Scientist: The target is a muconolactone Delta-isomerase family protein from Aurantimicrobium: MSEFMVISTFKPGTDMSDVMKVVEEEKLKVKELQAAGRMGQIFLAVPQGKVFINLDAEDAVAAEAAVKELPMSAWWDLEVFTLSGKA

The starting design is a nanobody: QVQLVESGGGLVQAGGSLRLSCAASGFTDSINMLAWYRQAPGKEREWVAAILVLYGIPRYADSVKGRFTISRDNAKNTVYLQMNSLKPEDTAVYYCNVAAADRGGRTYDYWGQGTQVTVSA

Predicted starting complex, target first:
Amino acid sequence: MSEFMVISTFKPGTDMSDVMKVVEEEKLKVKELQAAGRMGQIFLAVPQGKVFINLDAEDAVAAEAAVKELPMSAWWDLEVFTLSGKA
Amino acid sequence: QVQLVESGGGLVQAGGSLRLSCAASGFTDSINMLAWYRQAPGKEREWVAAILVLYGIPRYADSVKGRFTISRDNAKNTVYLQMNSLKPEDTAVYYCNVAAADRGGRTYDYWGQGTQVTVSA
Repeated sequence: MSEFMVISTFKPGTDMSDVMKVVEEEKLKVKELQAAGRMGQIFLAVPQGKVFINLDAEDAVAAEAAVKELPMSAWWDLEVFTLSGKA
Repeated sequence: QVQLVESGGGLVQAGGSLRLSCAASGFTDSINMLAWYRQAPGKEREWVAAILVLYGIPRYADSVKGRFTISRDNAKNTVYLQMNSLKPEDTAVYYCNVAAADRGGRTYDYWGQGTQVTVSA
């Protein structure tokens, strides 16, 4: 298991009325993944419109796949970073 | 009883500014989204701006990006729309919209009565 940070940004032109339809499912999936220990803390960069998702996973592909379980990921561009340590 | 009351509309010259307010009361359920829509005469209602409450992310229609800012007052269930650099094409009735969910996850929308914004050349 390694630690990752996945940075999620809504794609340009995303229709928020479509996103609103899945908010309840998103809430439940976030809680489920956190309770299972598959998703850690979520950090919000509100002015920049970015969501930072901390995860433990086997590799970067598994980390990305876990974020893609979130319904809103259908409208996200994802960047995956392996975390090598803390300063 | 849920109520949404818009205010702050009016007549303004092009290039001017207005600040719309939406006072929300009577909500017992989770608020998922706070939004503004507008409807010009003879046109369909269109989305203007929204706050996705779960992640606090504001989003804007392309036609208003850089000119309009949506915000909320954390202490009051009040959402604002700051409208700068107004254009005649912004003339419309502006509606406050709240999307909420009950404890069982059922979702529903609430709408205000609207406030008129008129931008003269």

How does it sit?

Colleague: Every structure and binding outcome here is predicted, not measured. Numbering each chain sequentially, the binder's CDR2 loop places Leu52, Leu54, Tyr55, Ile57 and Arg59 against a largely hydrophobic surface of target helices and strands. Binder Asn32 and Met33 in CDR1, Ala101 in CDR3 and framework Trp47 meet the helices.

Scientist: Does the binder change Leu52Tyr improve or spoil binding?

Colleague: It is predicted to spoil it badly. Leu52 nestles among target Phe10, Met16, Met20 and Met72, whereas the tyrosine variant has no reliable placement. A rigid ring probably fits poorly there.

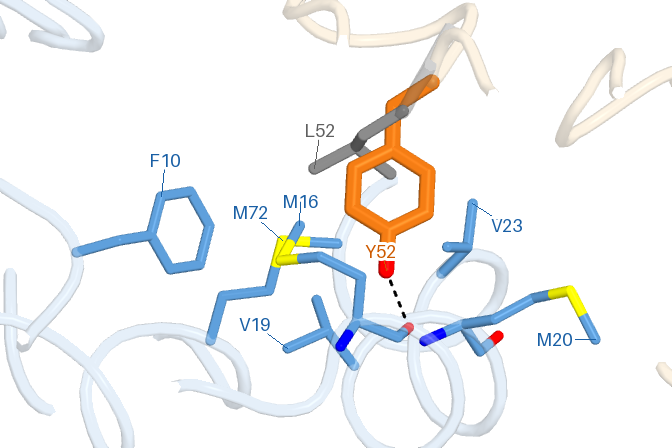
Leu52Tyr beside target Phe10, Met16, Met20 and Met72, with the old side chain gray, the new one orange and target residues blue. Only one of the repeated predictions is pictured each time, with dashes for its possible hydrogen bonds; the text counts only contacts that most of the models share.

Scientist: Does Tyr55Arg make it a weaker binder?

Colleague: Yes, far weaker in the prediction. Tyr55 hydrogen-bonds to target Glu26 and lies against Leu44, Val51, Met72 and Trp76. Arginine yields no dependable complex. It could in principle pair with Glu26, but its charge likely suits the greasy surroundings poorly.

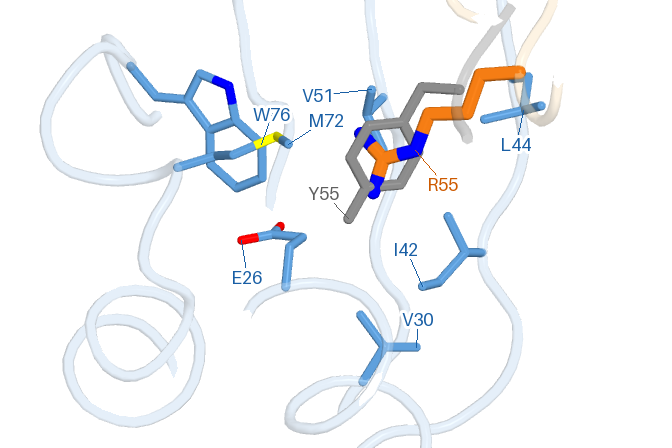
Tyr55Arg laid onto the earlier pose, near target Glu26, Leu44 and Trp76.

Scientist: Which way, if any, does Leu54Val move binding?

Colleague: Sharply downward, as modelled. Leu54 rests against Glu26 and Lys27 on a target helix. With valine the docking becomes uncertain, perhaps because it is too short to reach their carbon stems.

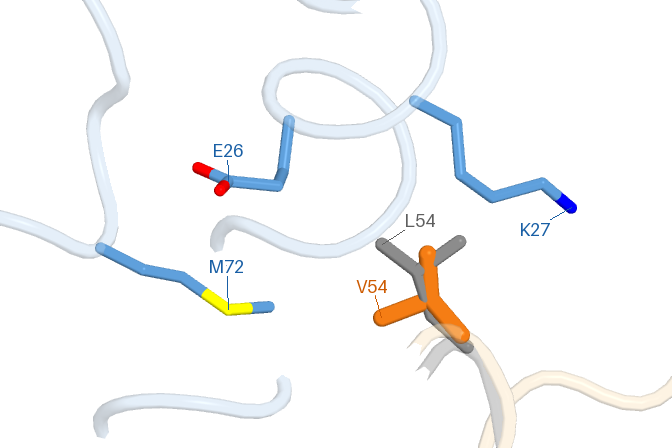
Leu54Val with target Glu26, Lys27 and Met72.

Scientist: Is Gly56Phe worth pursuing?

Colleague: No, it is expected to bind worse. Binder Gly56 only grazes target Val46, and the phenylalanine variant finds no convincing position. The ring may be too bulky for this spot.

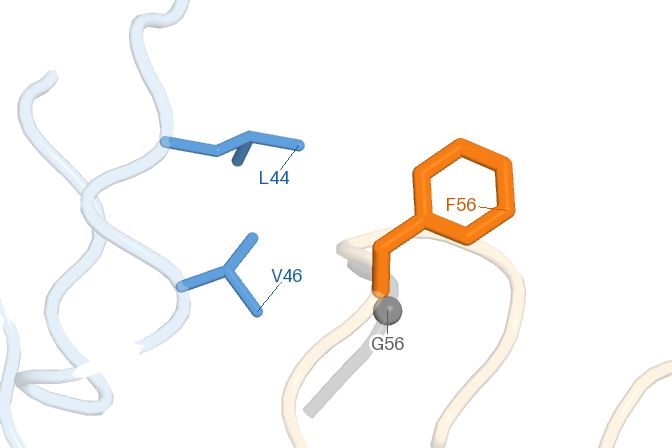
Gly56Phe with target Leu44 and Val46.

Scientist: In the next round, does Gly56Gln bind better than the working design?

Colleague: Yes, it's the better predicted binder and becomes the working design. Glutamine lies against target Leu44 and Val46, turning a glancing touch into packing. Its slim, flexible chain can presumably settle where a ring cannot.

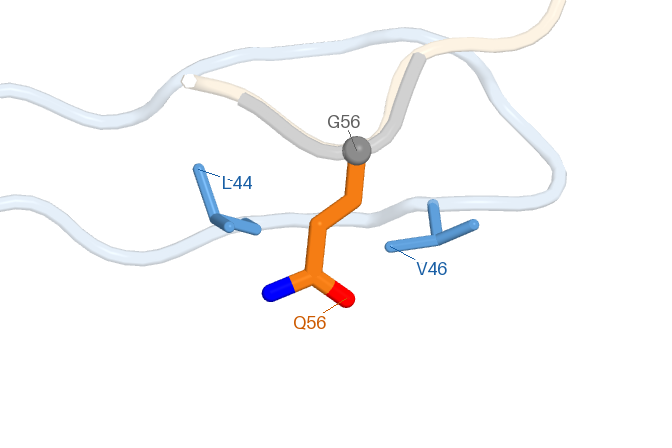
Gly56Gln with target Leu44 and Val46.

Scientist: With Gln56 in place, does Tyr55Leu help or harm?

Colleague: It does considerable harm to predicted binding, and no trustworthy arrangement emerges. Leucine is hydrophobic like the target's Leu44, Val51 and Trp76, but lacks both tyrosine's broad ring and its hydrogen bond to Glu26.

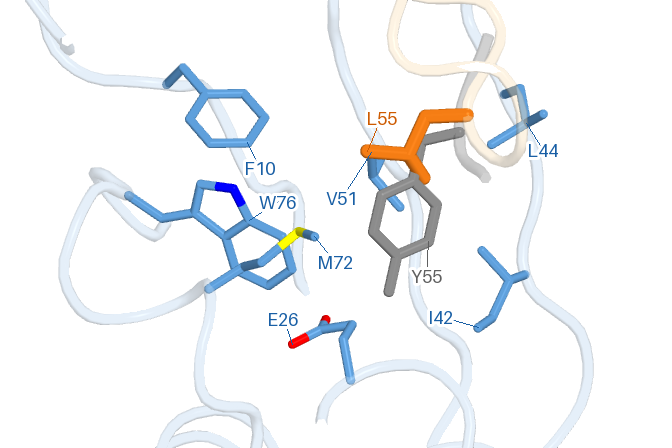
Tyr55Leu laid onto the earlier pose, near target Glu26, Val51 and Trp76.

Scientist: Is binding any weaker with Tyr55Phe?

Colleague: Yes, it is computed to be much weaker. The ring remains and only the hydroxyl goes, yet the binder has no secure placement. That suggests the hydrogen bond to target Glu26 is central to this site.

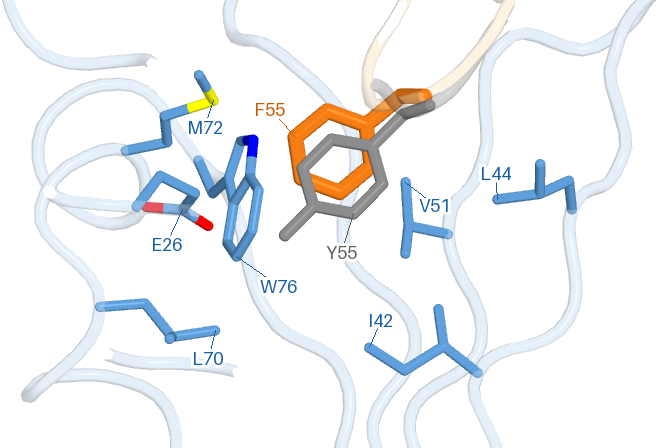
Tyr55Phe laid onto the earlier pose, near target Glu26, Met72 and Trp76.

Scientist: Over in CDR1, where does Asn32Leu take binding?

Colleague: Far down, by prediction. Asn32 touches target Val23 and hydrogen-bonds to Glu24 and Lys27. Leucine is similar in size but cannot make those bonds, which may be why its complex is unresolved.

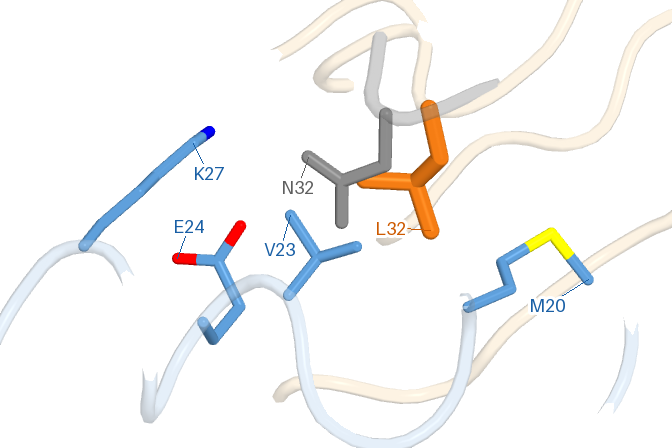
Asn32Leu with target Val23, Glu24 and Lys27.

Scientist: Does Ile57Asp merit keeping?

Colleague: No, modelled binding is far worse. In the working design, Ile57 sits against target Phe10, Gly49 and Val51. Aspartate gives no credible docking, plausibly because shielding a charge from water against nonpolar groups is costly.

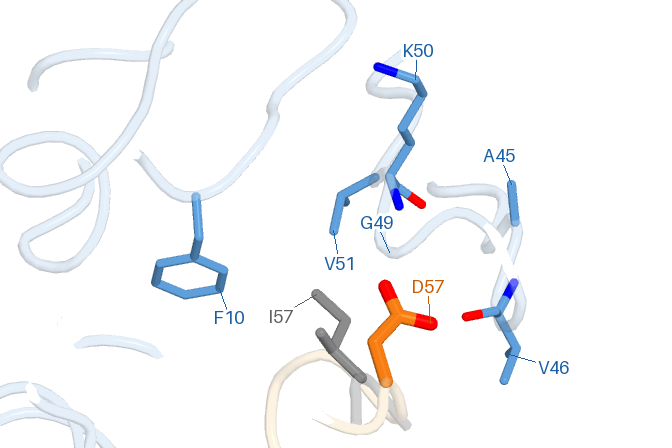
Ile57Asp laid onto the earlier pose, near target Phe10, Gly49 and Val51.

Scientist: Does Leu52Ile outdo the working design?

Colleague: No, it's a poorer binder in the prediction. Isoleucine keeps leucine's current partners, target Phe10, Met16 and Met72, but binder Met33 loses touch with target Met16. Branching nearer the backbone may disturb the neighbouring packing.

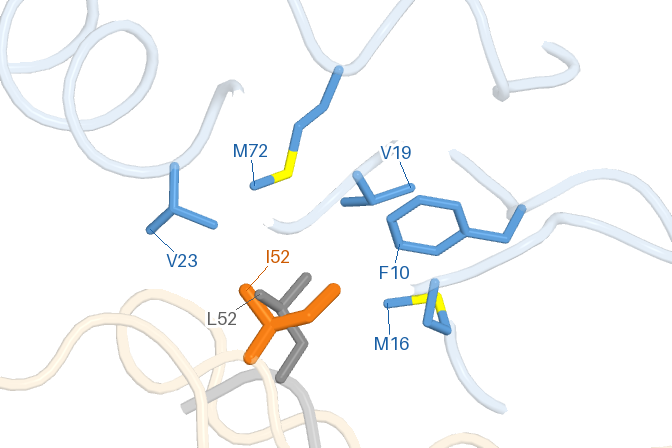
Leu52Ile with target Phe10, Met16 and Met72.

Scientist: Does Leu54Met improve things or set them back?

Colleague: It improves predicted binding, so the working design now carries Met54 and Gln56. Methionine meets the same target Glu26 and Lys27, while binder Ala50 gains contact with target Met16. A longer, unbranched chain may let the loop seat more comfortably.

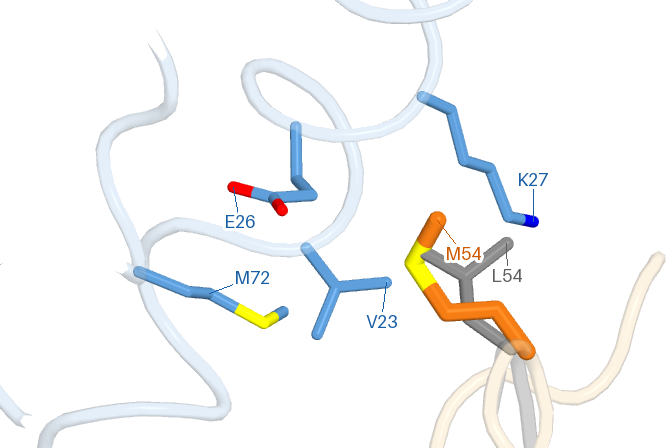
Leu54Met with target Val23, Glu26 and Lys27.

Scientist: Does Met54Phe weaken binding?

Colleague: It's not weaker, just about equivalent as computed, so Met54 stays. Phenylalanine keeps target Lys27 and trades Glu26 for Val30. This position apparently accepts bulk, provided the side chain reaches along the helix.

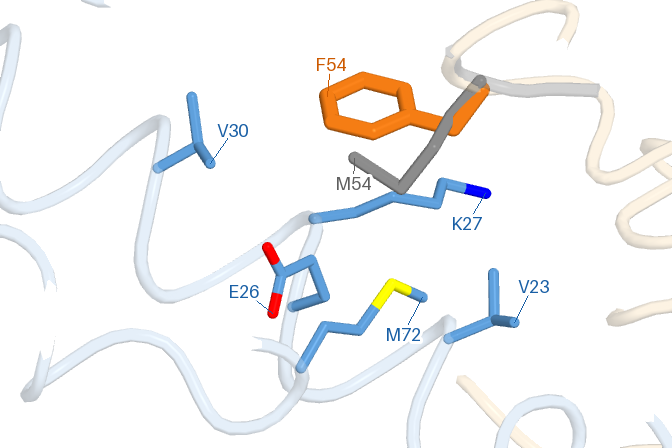
Met54Phe with target Glu26, Lys27 and Val30.

Scientist: In what direction, if any, does Tyr55Asp shift binding?

Colleague: Steeply downward in the prediction, with no settled complex. Aspartate gives up the ring's hydrophobic packing and would put a negative charge near target Glu26, tyrosine's hydrogen-bond partner.

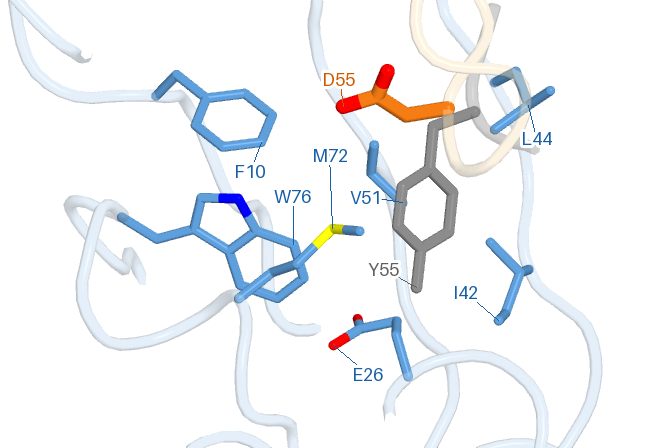
Tyr55Asp laid onto the earlier pose, near target Glu26, Val51 and Trp76.

Scientist: Is Asn32Val worth taking forward?

Colleague: No, it is expected to bind much worse, and where it would sit is unclear. Like leucine, valine might suit target Val23 but offers no side-chain hydrogen bonds to Glu24 or Lys27.

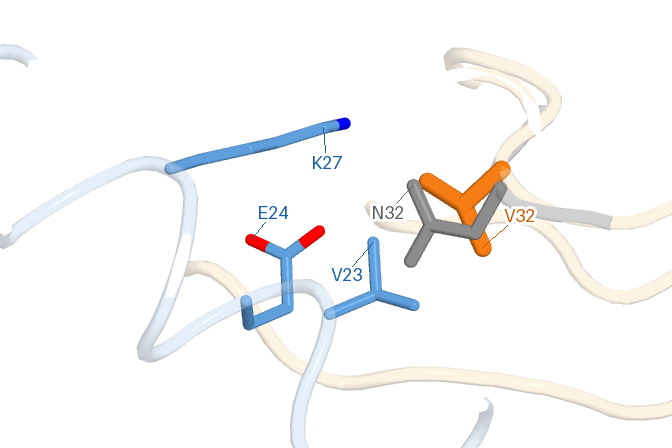
Asn32Val with target Val23, Glu24 and Lys27.

Scientist: Is Leu52Phe a better binder than the working design?

Colleague: No, a far poorer one as modelled. Leucine's fit among target Phe10, Met16 and Met72 gives way to an uncertain placement. Since tyrosine behaves likewise, the ring itself seems to be the problem.

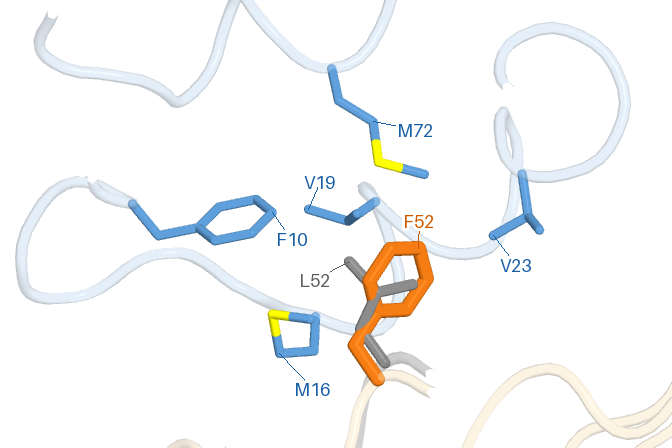
Leu52Phe with target Phe10, Met16 and Met72.

Scientist: Does Ala50Val improve or spoil binding?

Colleague: It improves predicted binding and joins the working design. Like alanine, valine touches target Met16, and its two extra carbons may cover that side chain more fully. Binder Met33 loses its Met16 contact, as it does with Leu52Ile, so that loss alone doesn't explain either outcome.

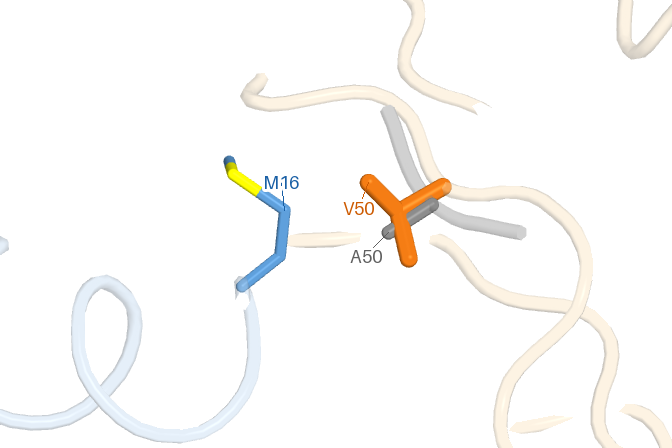
Ala50Val with target Met16.

Scientist: Which design comes out best overall?

Colleague: The one carrying Ala50Val/Leu54Met/Gly56Gln: QVQLVESGGGLVQAGGSLRLSCAASGFTDSINMLAWYRQAPGKEREWVAVILVMYQIPRYADSVKGRFTISRDNAKNTVYLQMNSLKPEDTAVYYCNVAAADRGGRTYDYWGQGTQVTVSA

It is predicted to bind far better than the start, with a confidently modelled interface.

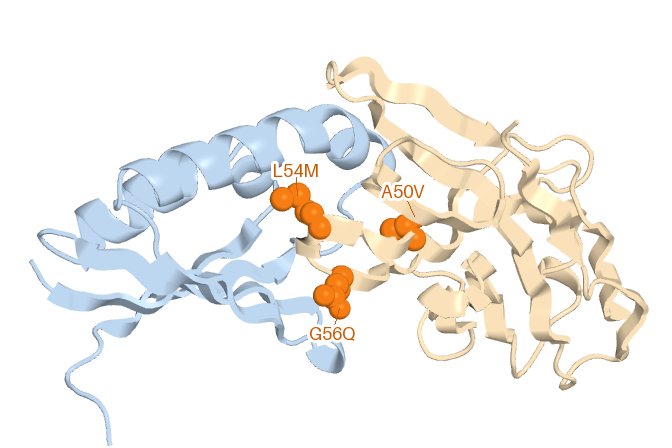
The final complex, target pale blue and binder pale orange, with the changed side chains as orange spheres.

Scientist: So what does this target want from a binder?

Colleague: The predictions favor a closely fitted hydrophobic CDR2 supported by specific hydrogen bonds. Binder Tyr55 appears to need both ring and hydroxyl, packing near target Trp76 while bonding to Glu26. Binder Asn32 supplies the polar link to Glu24 and Lys27. Leucine at binder position 52 and isoleucine at 57 suit the patch around target Phe10, and valine at 50 suits Met16. Position 54 prefers a long side chain, methionine or phenylalanine, and 56 a flexible glutamine against target Leu44 and Val46. Binder Trp47 and Arg59 add hydrogen bonds to target Asp15 and the Lys11 backbone, though no round tests them.

In the binder, the predictions argue against rings at 52 or 56, isoleucine at 52, short valine at 54, charges at 55 or 57, and nonpolar replacements for Asn32 or Tyr55.